Side-chain changes in a minibinder against a DinB-like protein

The target is a DinB-like domain-containing protein from Chloroflexota.

Target sequence: MNERERIIVEFDKSRERMRAVVAQADLRQTIYPRWTMKEVLDHISGWDDAVILILKALINGVSEDMPSVRGINLYNEETVATRQALSYEHSLREWEASREAMKKLIREVPDEKMTAVFPFPWGGGGNVAEMLAIFYEHEREHAEEIHGILEKGR

Starting binder sequence: MSYEEYIERLSPEQRRAARELYSLVKRYLEKRGERLTPESLVKAFVEDRDFRIRFLSKGGKIFKILGPDIYSRIFKFLFAELADEYKIFDV

Every structure and binding effect described here is a computer prediction, not a measurement.

1. What does L56Y, leucine to tyrosine in the binder's helix 4, do to the starting design? Prediction: a large loss. Leu56 rests against the target's Glu78, whereas the mutant cannot be placed on the target with confidence. A bulky aromatic ring may fit poorly where the smaller aliphatic side chain sits. The starting design remains the current lead.

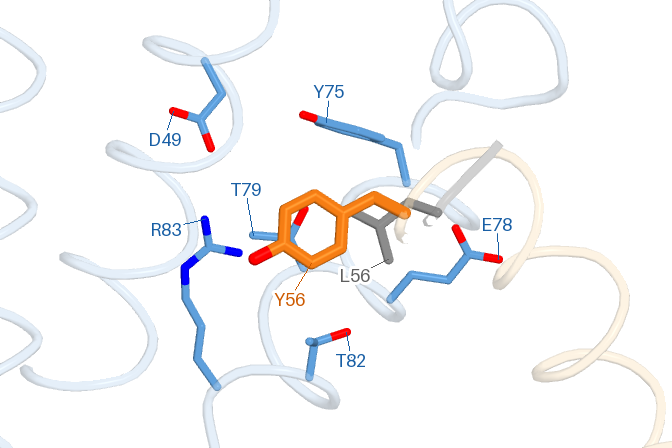
L56Y overlaid on the earlier pose, with the old side chain gray, the new one orange and target residues, including Tyr75, Glu78 and Thr82, blue. These views use one predicted model apiece and draw its polar contacts as dashes; a bond that most other predictions lack is treated as absent in the text.

2. How does S72Y, in the binder's helix 6, compare with the current lead? Prediction: it ranks lower. Ser72 lies against the target's Ala81 and Gln84 and hydrogen-bonds to Gln84. Tyrosine carries its hydroxyl much farther from the backbone, which could break that bond, though the mutant's binding mode is uncertain.

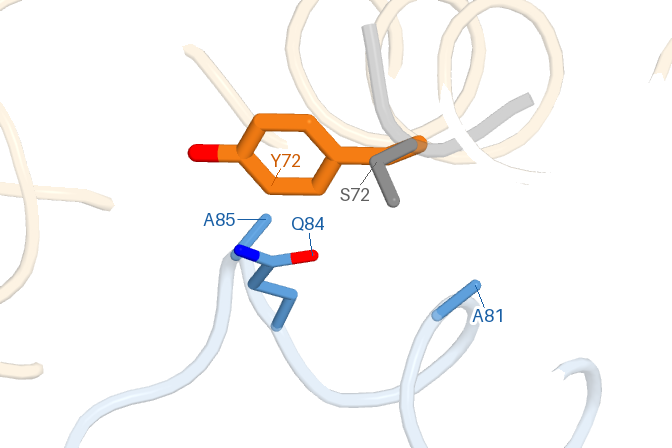
S72Y with the target's Ala81, Gln84 and Ala85.

3. What comes of adding a hydroxyl to a ring in the binder's helix 3, with F45Y? Prediction: a loss of affinity. Phe45 touches the target's Thr82, Arg83 and Leu86. No reliable complex emerges for the mutant, so the cost of partly burying a polar group is only a possible explanation.

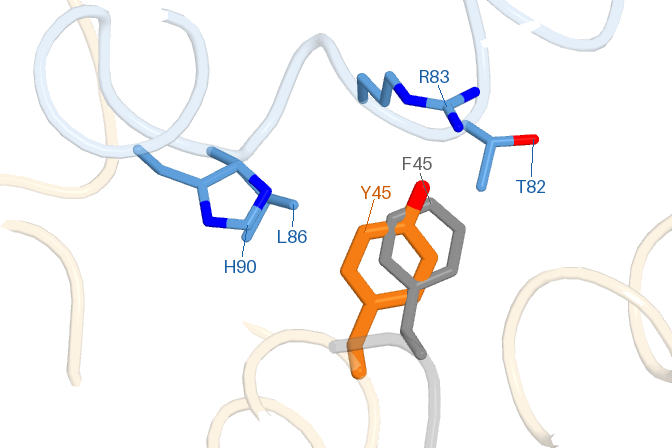
F45Y beside the target's Thr82, Arg83, Leu86 and His90.

4. How does I53L, a swap between isomers in the binder's helix 4, fare? Prediction: the mutant ranks lower. Ile53 meets the target's Asp49 and Pro67, while the leucine's contacts cannot be assigned. Leucine has the same volume but branches one carbon farther out, which suggests that shape matters here.

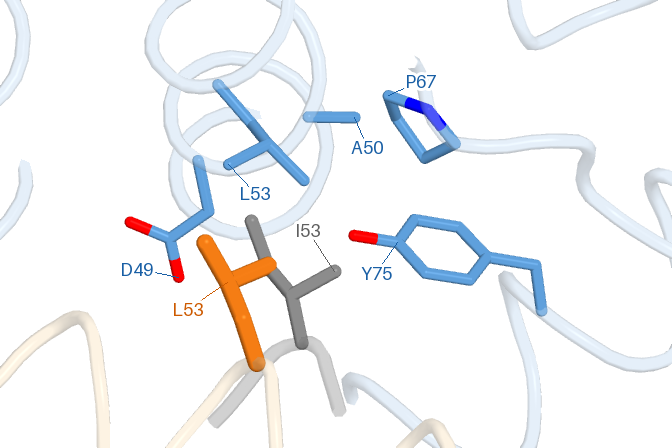
I53L among the target's Asp49, Ala50, Leu53 and Pro67.

5. What happens when F79W enlarges a ring in the binder's helix 6? Prediction: affinity is much lower. Phe79 sits on the target's Ala85 and Leu86, a nonpolar stretch of loop. Tryptophan's double ring may be too wide for that spot, but the modelled complex is too uncertain to show it.

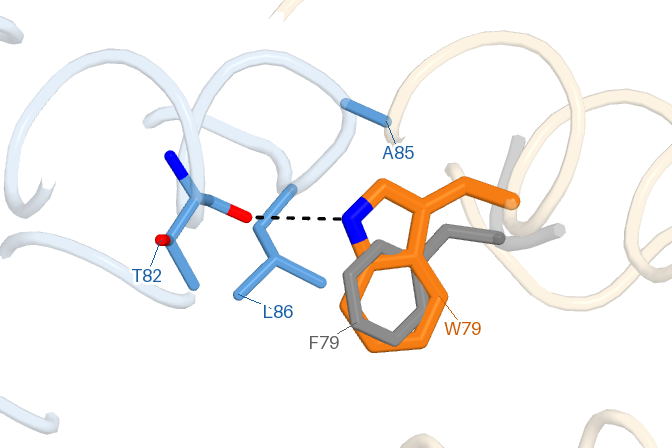
F79W with the target's Thr82, Ala85 and Leu86.

6. What is the effect of removing a side chain from the binder's helix 4, with S57G? Prediction: a loss. Ser57 leans on the target's Pro67, and the mutant has no well-defined position on the target. Glycine offers less surface and tends to loosen helices, and either could contribute.

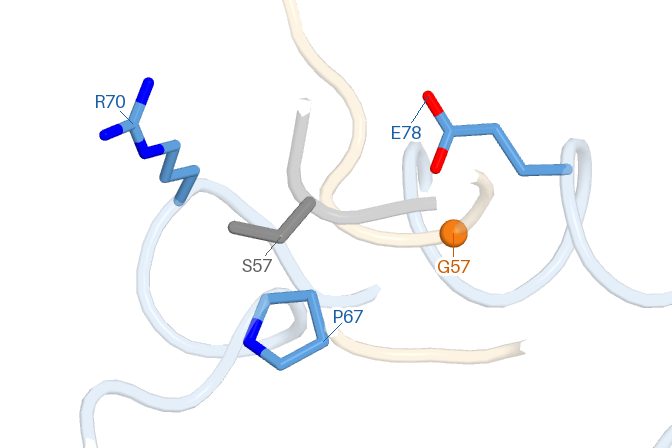
S57G overlaid on the earlier pose, with the target's Pro67, Arg70 and Glu78.

7. Where does V46L, in the binder's helix 3, rank? Prediction: lower than the current lead. Val46 contacts the target's His90. Leucine is also hydrophobic but reaches farther, so the site may prefer a compact group, although there is no trustworthy structure of this mutant complex to check.

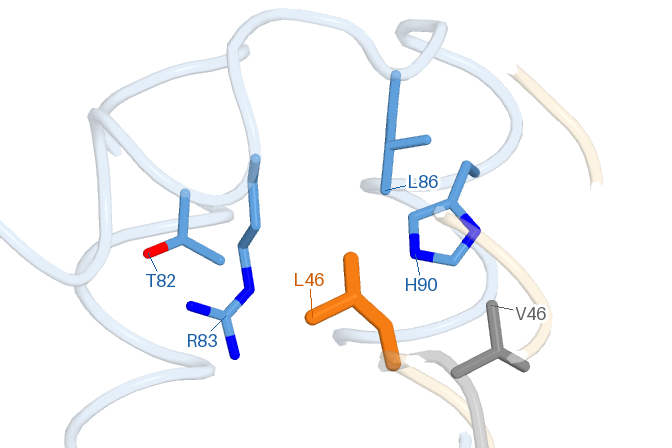
V46L near the target's Thr82, Arg83, Leu86 and His90.

8. What does F89Q do in the loop near the binder's C-terminus? Prediction: a large loss. Phe89 has no consistent target contact in the starting design, and the mutant's placement is unresolved, so contacts do not explain the result. Polar glutamine might remove hydrophobic packing that steadies the binder itself.

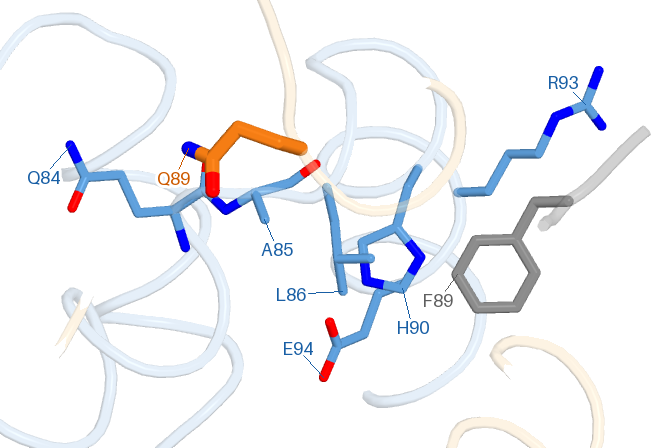
F89Q overlaid on the earlier pose, with target residues including Ala85, Leu86 and His90.

9. How does R49K, exchanging one positive residue for another in the binder's helix 4, turn out? Prediction: affinity is lower. Arg49 touches the target's Asp49 and Ile52 and forms a salt bridge with Asp49, despite the target's positive Lys56 nearby. Lysine's contacts are unclear, but it lacks arginine's reach and broad guanidinium group, so charge alone is probably insufficient.

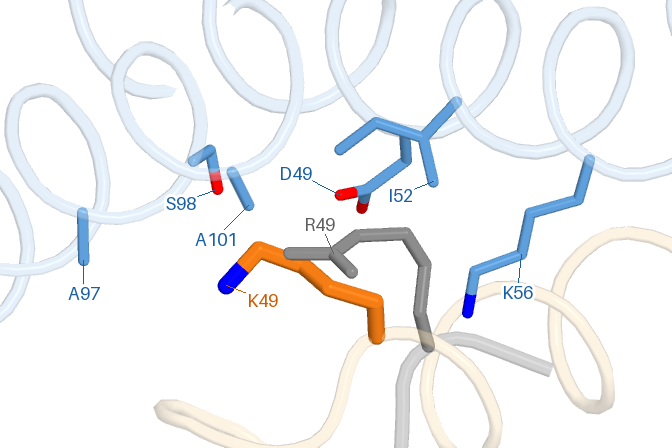
R49K with target residues including Asp49, Ile52 and Lys56.

10. What follows from I53V, which takes one carbon off a side chain in the binder's helix 4? Prediction: a large gain. Where Ile53 meets the target's Asp49 and Pro67, Val53 nestles against its Asp49, Ala50 and Leu53. Elsewhere, binder Arg49 gains a salt bridge to target Glu94, binder Asp50 reaches target Leu53, and binder Val46 reaches target Leu86. The binder's Phe45 leaves the target's Thr82, Arg83 and Leu86. Valine keeps isoleucine's branch next to the backbone with less bulk, which may let the helix settle more snugly. This mutant becomes the current lead.

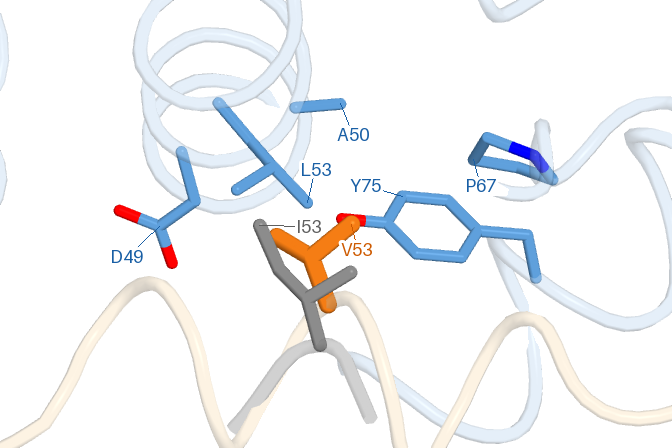
I53V among the target's Asp49, Ala50, Leu53 and Pro67.

11. How does K61D, a charge reversal in the binder loop after helix 4, compare with the current lead? Prediction: it ranks higher. Neither Lys61 nor Asp61 keeps up a contact with the target, so direct interactions offer no explanation. Loop shape or longer-range electrostatics might be involved. The current lead now carries I53V/K61D.

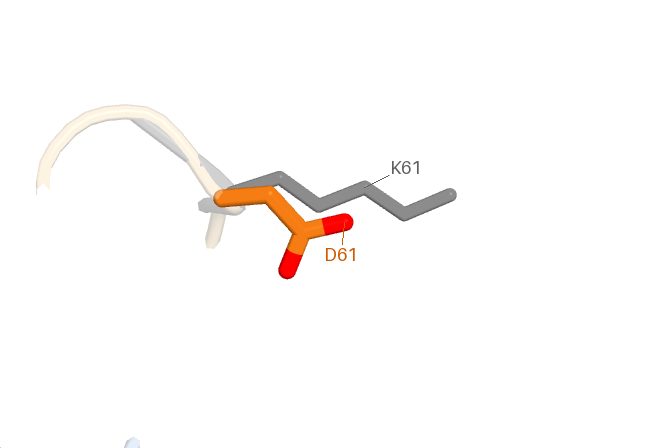
K61D, with no target residue near enough to draw.

12. What is the result of R52K, in the binder's helix 4? Prediction: a large loss. Arg52 forms salt bridges with the target's Asp49 and Glu94, and lies against its Arg83 despite their like charges. The mutant yields no dependable binding mode. Lysine's single amino group is probably less able to span both acids.

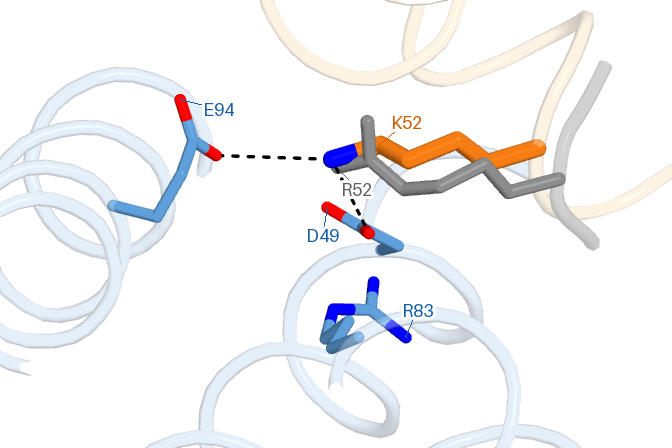
R52K with the target's Asp49, Arg83 and Glu94.

13. What happens when V46S puts a small polar residue in the binder's helix 3? Prediction: the mutant ranks far lower. Val46 rests on the target's Leu86, whereas Ser46 only grazes its His90. Binder Arg49 loses its links to target Glu94 and Ser98, and binder Asp50 parts from target Leu53, while binder Phe45 regains its original contacts. Together with V46L, this suggests that the position needs a side chain both compact and nonpolar.

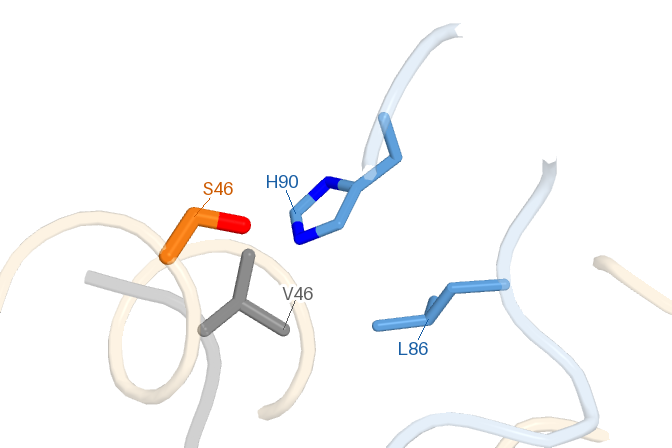
V46S beside the target's Leu86 and His90.

14. How does L56Y fare now that the binder carries I53V/K61D? Prediction: affinity is again much lower. Leu56 lies against the target's Tyr75, Glu78 and Thr79 and makes a backbone hydrogen bond to its Arg70. Tyr56 keeps all of these and adds packing and a hydrogen bond with target Thr82. Binder Arg49 also gains a hydrogen bond to target Ser98, while binder Arg52 slips off target Arg83. These contacts hardly explain the loss. The ring may bring crowding, or a cost of shedding water, that outweighs the new bonds.

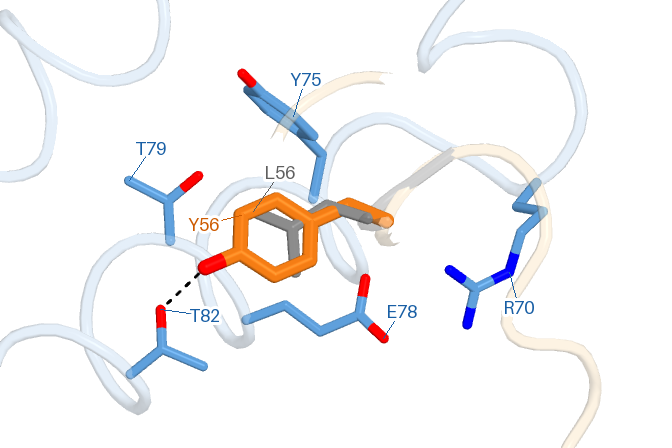
L56Y with the target's Arg70, Tyr75, Glu78, Thr79 and Thr82.

15. What does V42L, one extra carbon in the binder's helix 3, bring? Prediction: a large loss. Neither residue is in regular contact with the target, and the only contact lost is the packing of binder Arg52 on target Arg83. The cause is unclear, though leucine could disturb the way the binder's helices fit together.

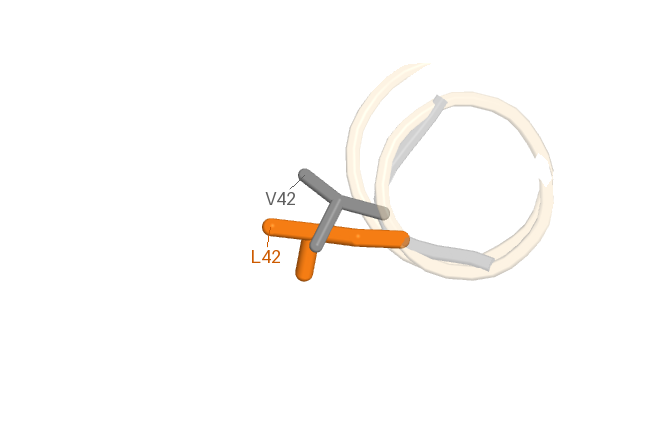
V42L, with no target residue close enough to show.

16. Where does R49T, a short neutral residue in the binder's helix 4, rank? Prediction: far lower than the current lead. Arg49 bridges the target's Asp49 and Glu94 and touches its Ser98, whereas Thr49 meets only its Ile52. The binder's Asp50, Arg52 and Val53 lose their packing on the target's Leu53, Arg83 and Ala50, respectively, and binder Phe45 resumes its original contacts. As with R49K, arginine's long, forked, charged side chain seems to be what the site needs.

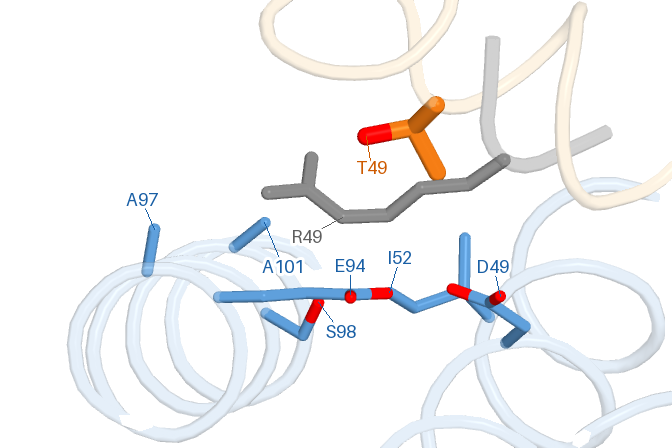
R49T with target residues including Asp49, Ile52, Glu94 and Ser98.

The best design overall is I53V/K61D, whose predicted affinity is much higher than that of the starting binder and whose interface is modelled with confidence.

Final binder sequence: MSYEEYIERLSPEQRRAARELYSLVKRYLEKRGERLTPESLVKAFVEDRDFRVRFLSKGGDIFKILGPDIYSRIFKFLFAELADEYKIFDV

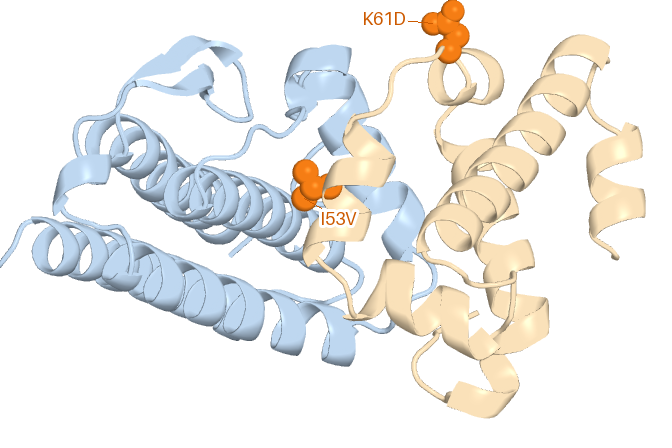
The final complex, with the target pale blue, the binder pale orange and the I53V/K61D side chains as orange spheres.

The predictions favor a binder whose helix 4 presents Arg49 and Arg52 to the target's acidic Asp49 and Glu94. Beside them they favor modest aliphatic residues: Val53 against the target's Ala50 and Leu53, Leu56 against its Tyr75, Glu78 and Thr79, and Val46, from helix 3, against its Leu86. On the binder's helix 6, small polar Ser72 suits the target's Gln84. The binder's Phe89, which reaches the target's Ala85 and Leu86 in the final complex, is preferred to glutamine. Away from the final contacts, the binder ranks higher with aspartate at 61 and with Val42, Phe45, Ser57 and Phe79 left in place.

The changes to avoid in the binder, by these predictions, are lysine for either bridging arginine, threonine at 49, leucine at 53, serine at 46, and added bulk at 42, 46, 56, 72 or 79. This target appears to reward a close fit around the salt bridges more than larger side chains or extra contacts.